The binder covers a broad surface of bacterial translation initiation factor IF-3, running from the start of the chain along a helix to a patch of strands, loops and helices rich in lysine and arginine. It is a minibinder of 89 residues, folded into three helices.

Target sequence: MPQPKDRINHAIREKEVRLIDEGGDHVGVVSIQDALKRAEEAGLDLVEVSSASRPYVCRVMDYGNYKYEQAKKQKEAKKKQHTTDLKEVKLRPRISGHDYDFKLRHAKKFILAGDKVKFVVMFRGRERSHTEFGYELLEKVQEELKDLIKVDSKPSAEGRNLIMVLSPDPAGVKAEKARLEKERQRMEQEEEAEVESEVESEVESEVESEVESEVESEVED

Starting binder sequence: SEITLQEVKEDYEVALNYVEYFLDALEDDDRRHSYGEAMEELQETKEEFEEYAERHGGNKEAQEYISIIESLMEYLEKLFEEAERLAAQ

Here is the predicted structure of the unmutated complex.
Amino acid sequence: MPQPKDRINHAIREKEVRLIDEGGDHVGVVSIQDALKRAEEAGLDLVEVSSASRPYVCRVMDYGNYKYEQAKKQKEAKKKQHTTDLKEVKLRPRISGHDYDFKLRHAKKFILAGDKVKFVVMFRGRERSHTEFGYELLEKVQEELKDLIKVDSKPSAEGRNLIMVLSPDPAGVKAEKARLEKERQRMEQEEEAEVESEVESEVESEVESEVESEVESEVED
Amino acid sequence: SEITLQEVKEDYEVALNYVEYFLDALEDDDRRHSYGEAMEELQETKEEFEEYAERHGGNKEAQEYISIIESLMEYLEKLFEEAERLAAQ
């Protein structure tokens, strides 16, 4: 039965495991029940770290923190690379408008960064009789990105998936980056003008309040 | 036209692709969106296994998948909450 890459807690289907505790000490071969109990008592998780040979090696750790730090490390390693890459964007054939916009924004970001984008439309079993939805979706993507891209691979079936590859069009990317920079500068000028207007309004209000107070003092006397 | 056990198992593999994407995005701005996608895919796949098992008078393999999916969904929720807490620091 397929599992996520890491097997944790009750997803571990072994009767006995080689246990490493939360401090890194080798406890030895214990029953799965004892290993799970130890992880639970520590408020941590039991994680299968090696399945090269039986008994499989498991460790007691904070799995959430481990995965978070692993993702952070991979993100930092990725930033140190300066090569053009092939990014993958997964789509459902009947994707919602909100999810579509999210996926399109990410695809556009990759294109502007100089990366190729592989669109993968993944059909569930019941969706396979309606492949036209996938072709229509990819045609929509092409139209919305037309000024930024070249079509490297037209939509084609690969198993149960529909695949399309788009690459950046250098002239289009340059033009879009220039447009975005001009838009950014305009928005900064508008923000500065709003801040200045708000300050002027607050000063005027304070001056008016002081004048009213002075007038009231004179009238009372 | 009725979905087969093999087809539902293939849908489970699709759901696992979304789970792996979420796990890779735990520290990223995509965390919330990818979490929602993974959970939705798992829920839909679980429902397919439930429907299959009901139509076939119960099915041991389908029930095993249902149990795995429920455990995975519960644990992904835990991971998501932990990642949200860490990101807030």

Every structure and effect on binding here comes from a computational model and its assessment of the interface, not from measurement. Each mutant is made from the best design so far and compared with it.

## Mutant 1: D11Q/H33V

What happens when D11Q/H33V removes a charge from helix 1 and a ring from helix 2?

Prediction: The mutant ranks far worse than the start. Binder D11 had formed a salt bridge with target R124 and a hydrogen bond to the G125 backbone, while binder H33 had hydrogen-bonded to target D99 and rested against F102. The model cannot place the mutant reliably, and either loss could be responsible.

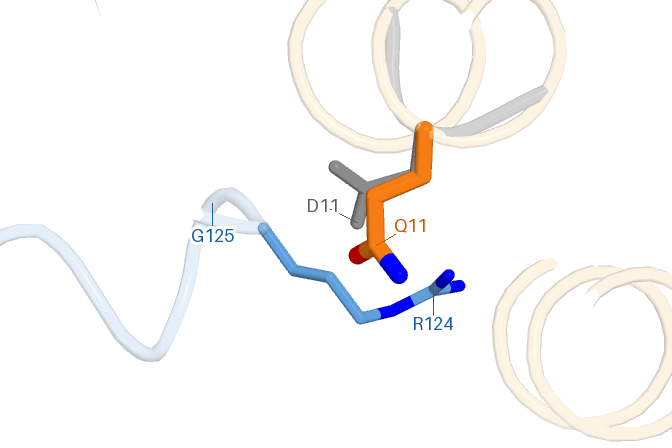
D11Q laid onto the earlier pose, with the old side chain in gray, the new one in orange, and target R124 and G125 in blue. Dashes in these pictures mark polar contacts in a single prediction; the description keeps to bonds found in a majority of the models.

## Mutant 2: H33W/E82N

How does a larger ring fare alongside a neutral amide, in H33W/E82N?

Prediction: Binding is expected to weaken. The tryptophan lies against target F102, K103 and H106 but lacks the histidine's hydrogen bond to target D99. Binder N82 replaces an acid close to target D62 and hydrogen-bonds to target N65. That exchange looks favorable, so suspicion falls on H33W, though the pair cannot settle it.

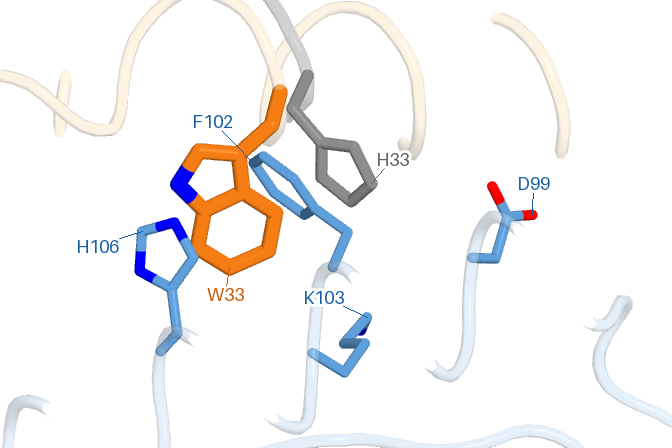
H33W with target D99, F102, K103 and H106.

## Mutant 3: D11E/R31I

D11E/R31I lengthens an acid and trades an arginine in helix 2 for isoleucine. What follows?

Prediction: Modelled binding is greatly reduced, and no dependable complex emerges. Binder R31 had only grazed target Y68, whereas binder D11 had engaged target R124 and G125, making D11E the likelier cause.

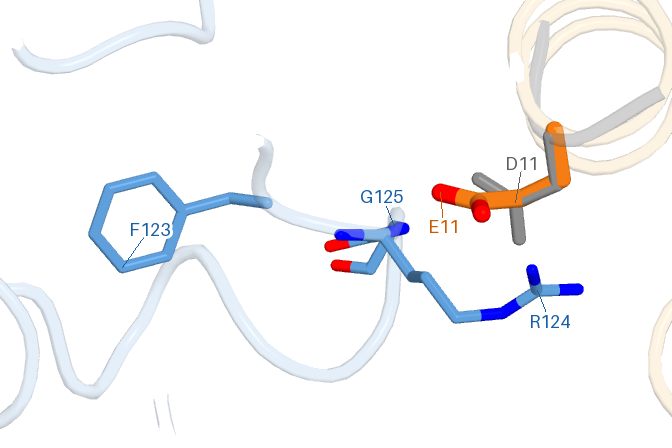
D11E laid onto the earlier pose, beside target F123, R124 and G125.

## Mutant 4: E41R

What does reversing a charge in helix 2 with E41R do?

Prediction: This mutant is far inferior by the score. Binder E41 had formed salt bridges with both R92 and R124 of the target. The new arrangement is uncertain, but an arginine here would presumably repel the very side chains that the glutamate attracted.

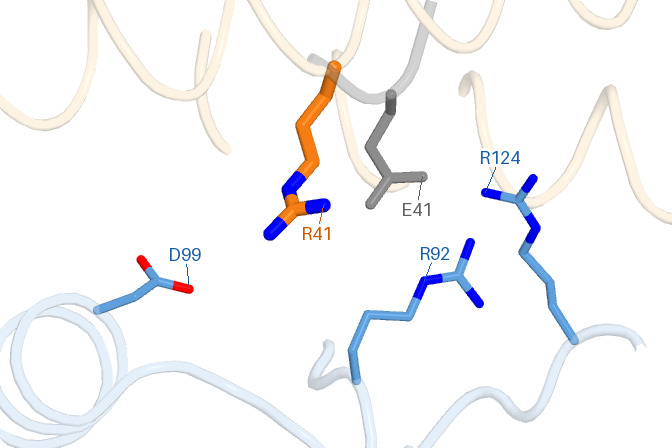
E41R with target R92, D99 and R124.

## Mutant 5: I3S/Y75V

How does the design respond to the smaller side chains of I3S/Y75V?

Prediction: It ranks about the same, so the start remains the best design so far. Binder position 3 loses its contact with target R126. In helix 3, valine still touches target Y63 but gives up the tyrosine's contacts with target I8 and D45. The binder shifts, bringing its N17 against target K90. Neither original side chain appears essential.

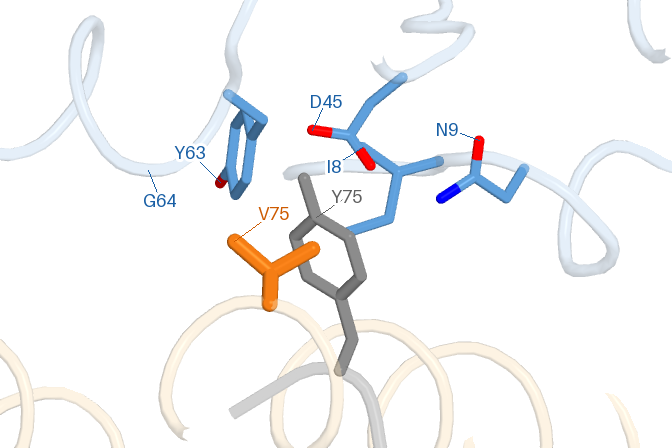
Y75V with target I8, N9, D45, Y63 and G64.

## Mutant 6: Y18F

Y18F takes the hydroxyl off a ring in helix 1. What is the effect?

Prediction: The change is predicted to strengthen binding and is carried forward. The tyrosine had only brushed target K90, L91 and R92, but phenylalanine settles against K90, R92 and M122. Binder E44 also gains contact with target R124. Lysine and arginine have nonpolar stems beneath their charged tips, and together with methionine these probably suit a ring that has no hydroxyl to accommodate.

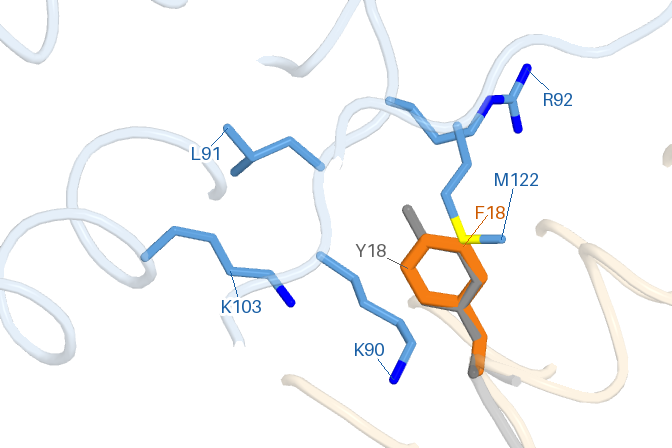
Y18F with target K90, L91, R92, K103 and M122.

## Mutant 7: E27I

What if E27I puts a nonpolar side chain in the loop after helix 1?

Prediction: Computed binding is essentially unchanged, and E27 stays. Isoleucine keeps the contacts with target Y68, A71 and K72, and leans on target K75 where glutamate had made a salt bridge. That bridge may be worth little, or the packing may compensate.

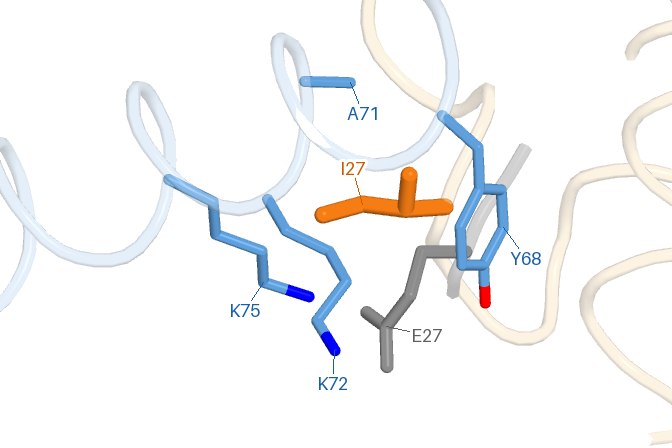
E27I with target Y68, A71, K72 and K75.

## Mutant 8: D11E

How does D11E fare alone, with binder F18 in place?

Prediction: It ranks far worse, with no reliable placement on the target. The charge is the same, so the extra methylene group is enough to do the damage. Aspartate probably has just the reach to lie against target R124 while hydrogen-bonding to the G125 backbone, which cannot adjust as freely as a side chain.

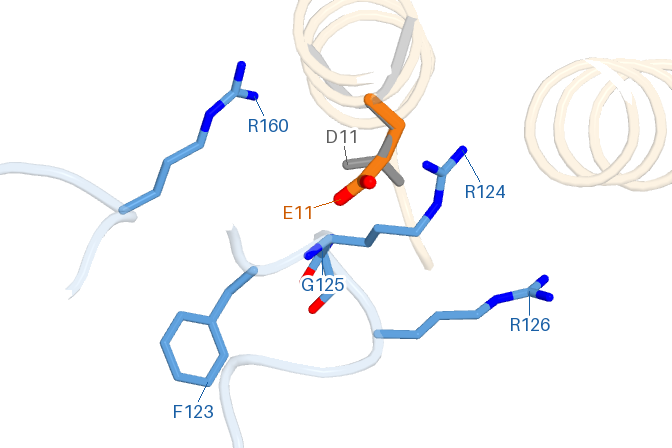
D11E laid onto the earlier pose, beside target F123, R124, G125, R126 and R160.

## Mutant 9: E41W/T45E

E41W/T45E introduces a ring and moves an acid one turn along helix 2. How does it rank?

Prediction: It ranks worse. Binder W41 lies against target R92 and R124 without the former salt bridges, while binder E45 forms a salt bridge with target R124 in place of threonine's hydrogen bond. The relocated acid does not pair with target R92, so it may be only a partial substitute.

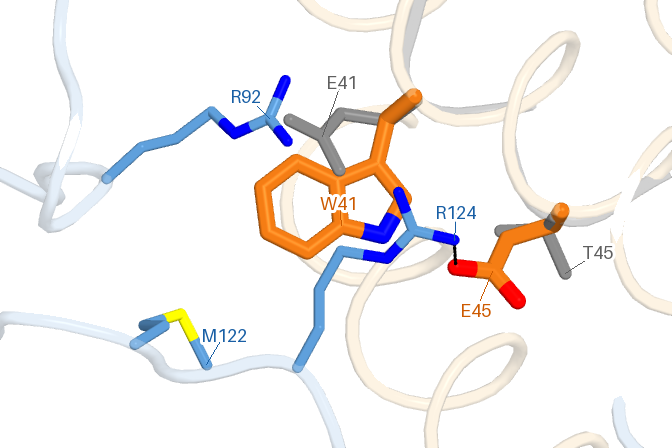
E41W/T45E with target R92, M122 and R124.

## Mutant 10: E13K/D30L

What comes of replacing two acids, in E13K/D30L?

Prediction: Expected binding falls sharply, and the model finds no convincing complex. Binder E13 in helix 1 had touched target P2, and binder D30 in the loop had met target F102 and hydrogen-bonded to H106. Losing that bond could matter, as could making the binder more positive against a basic surface; the two changes are not separated.

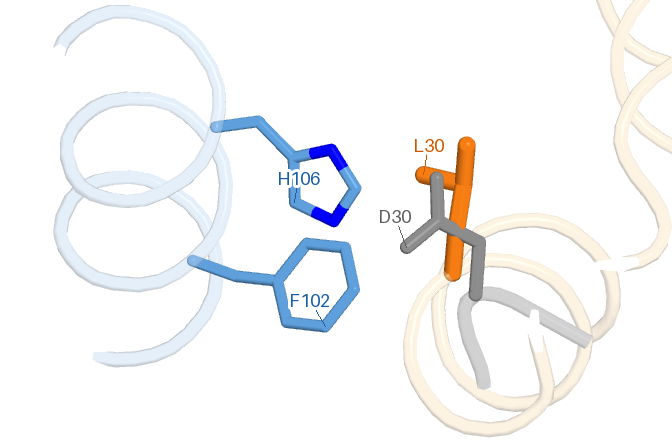
D30L laid onto the earlier pose, beside target F102 and H106.

## Mutant 11: F18E

Binder F18 sits beside a target lysine and arginine. What happens when F18E offers them an acid?

Prediction: The result is far inferior by the score. The packing against target K90, R92 and M122 disappears and the binder shifts. The glutamate pairs instead with target K103 and lies near the like charge of target D99, while binder E10 and E37 lose salt bridges to target R128 and K103, respectively. Despite the surrounding charges, this spot seems to call for nonpolar packing.

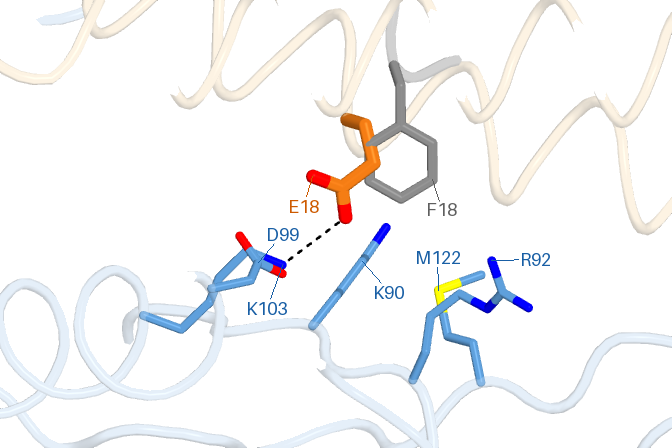
F18E with target K90, R92, D99, K103 and M122.

## Mutant 12: H33N/E48Q

Where do two amides in helix 2, H33N/E48Q, leave the design?

Prediction: Modelled binding is reduced. Binder N33 still touches target F102 but makes no hydrogen bond to target D99. Binder Q48 holds target R124 by a hydrogen bond instead of a salt bridge, and binder E51 loses its bridge to target R126. Both changes give up polar attraction, so both may contribute.

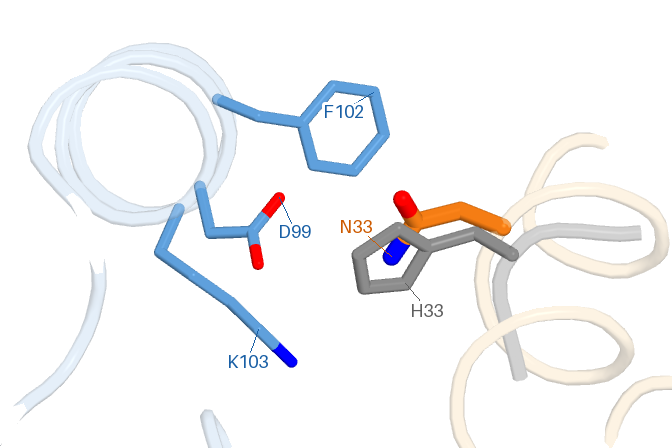
H33N with target D99, F102 and K103.

## Mutant 13: F18M/E48D

F18M/E48D keeps one position nonpolar and the other acidic. What is the outcome?

Prediction: The mutant ranks far worse, and its placement is too uncertain to read new contacts. Flexible methionine may not reproduce the flat ring's fit against target K90, R92 and M122, and the shorter acid may fail to reach target R124. Either could account for the drop.

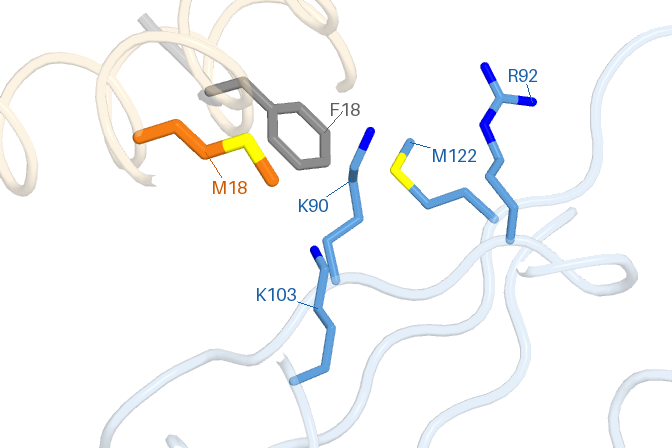
F18M with target K90, R92, K103 and M122.

## Mutant 14: F18D/E41Q

What if F18D/E41Q adds an acid to helix 1 and removes one from helix 2?

Prediction: The pair is predicted to weaken binding greatly, and yields no trustworthy complex. Net charge is preserved, but target R92 stands to lose both the ring beside it and the acid it shares with target R124. Where a charge sits seems to count for more than the total.

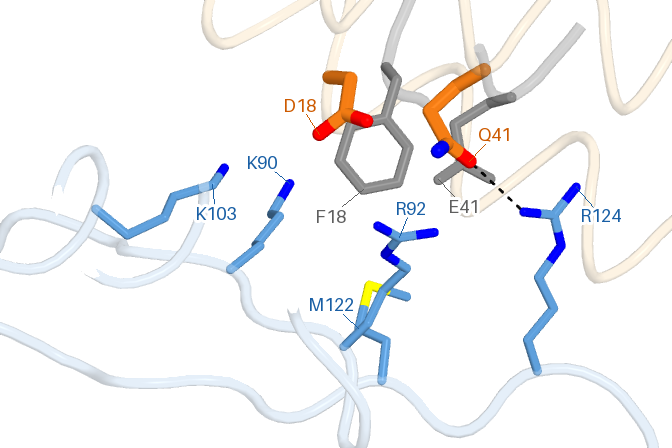
F18D/E41Q with target K90, R92, K103, M122 and R124.

## Mutant 15: I68V

What does trimming a carbon from helix 3 with I68V do?

Prediction: The two designs are about level by the score, and I68 is retained. Both side chains touch target M1, at the very tip of the chain, where the fit is probably forgiving.

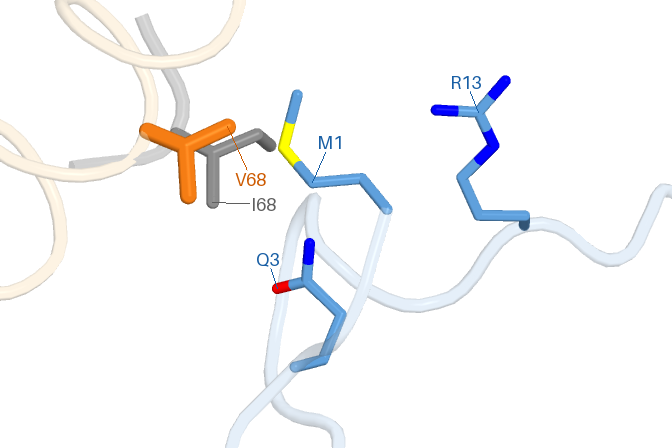
I68V with target M1, Q3 and R13.

## Mutant 16: I3L/E82K

I3L/E82K reshapes a side chain near the binder's start and reverses a charge in helix 3. How does it compare?

Prediction: It is superior by the score, and both changes are kept. Binder L3 touches target G125 as well as R126. Binder K82 forms a salt bridge with target D62, where glutamate had faced a like charge, and lies against target G64 and N65. Turning repulsion into attraction is a plausible reason, though the leucine may share the credit.

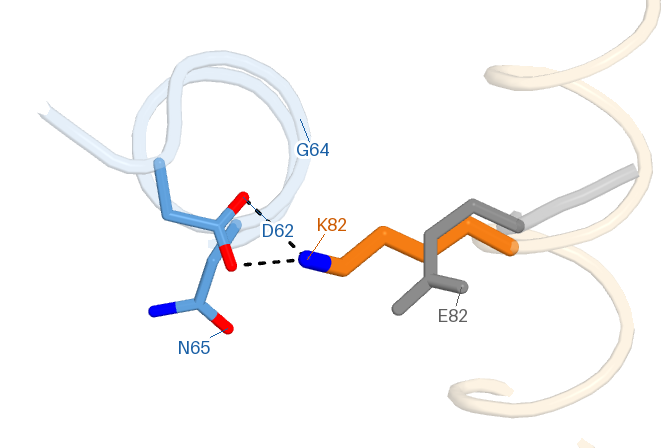
E82K with target D62, G64 and N65.

## Mutant 17: Y21D/E40R

What follows when Y21D/E40R puts an acid in helix 1 and a base in helix 2?

Prediction: Computed binding is improved, making this the best design so far. Binder Y21 had no consistent partner, whereas aspartate forms a salt bridge with target K90. Binder R40 pairs with target D99, replacing an acid that sat close to it. Each change complements a local charge, and their contributions cannot be told apart.

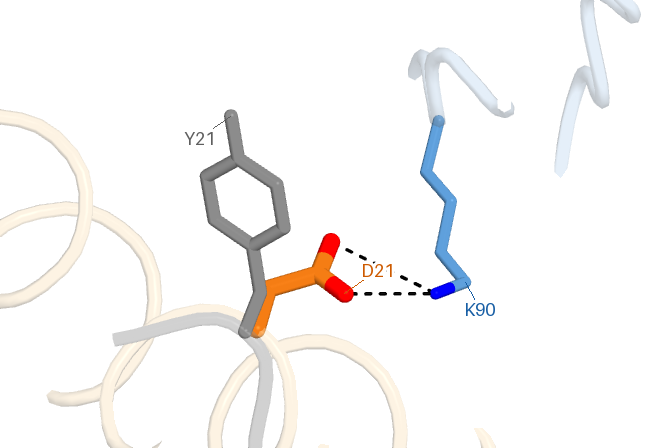
Y21D with target K90.

## Mutant 18: E7D/E27D

How does shortening two acids with E7D/E27D play out?

Prediction: The ranking hardly moves, and neither change is kept. In helix 1, binder D7 preserves the salt bridge with target R128. Binder D27 touches target K75 but loses the salt bridge to it and the contacts with target Y68, A71 and K72. Binder L26 now meets target A71, which may help compensate.

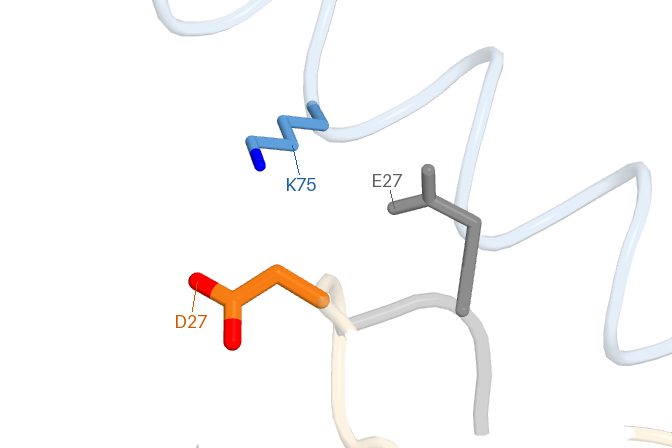
E27D beside target K75, with the old binder laid onto the new pose.

## What the target wants

The best design overall is mutant 17, which carries I3L/Y18F/Y21D/E40R/E82K and ranks far better than the start.

Its sequence: SELTLQEVKEDYEVALNFVEDFLDALEDDDRRHSYGEAMRELQETKEEFEEYAERHGGNKEAQEYISIIESLMEYLEKLFEKAERLAAQ

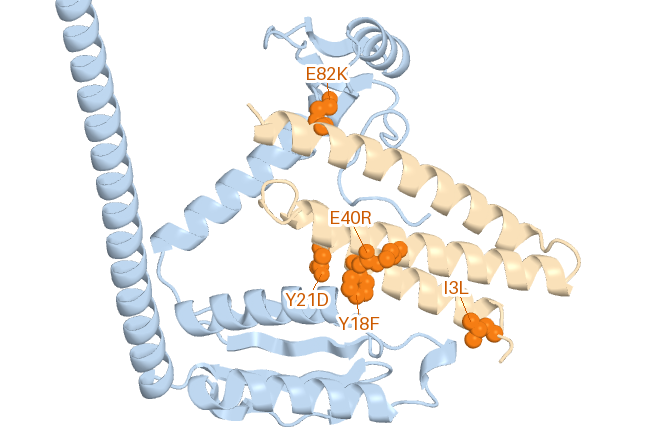
The whole final complex, with the target in pale blue, the binder in pale orange and the side chains that differ from the start as orange spheres.

The predictions favor an interface centered on target K90, R92, M122 and R124. Single changes give the clearest guidance: a short aspartate at binder position 11 for target R124 and the G125 backbone, phenylalanine at binder position 18 for the nonpolar parts of target K90, R92 and M122, and glutamate at binder position 41 to bridge target R92 and R124.

Paired changes suggest, less directly, keeping binder D30 and H33 for their hydrogen bonds to target H106 and D99, and binder E48 for target R124. They also favor matching charges locally, with binder D21 facing target K90, binder R40 facing target D99, and binder K82 facing target D62. Binder positions 3, 7, 27, 68 and 75 tolerate the replacements tried.

The predictions argue against lengthening the acid at binder position 11, putting an acid or a tyrosine at 18, or placing a positive charge at 41.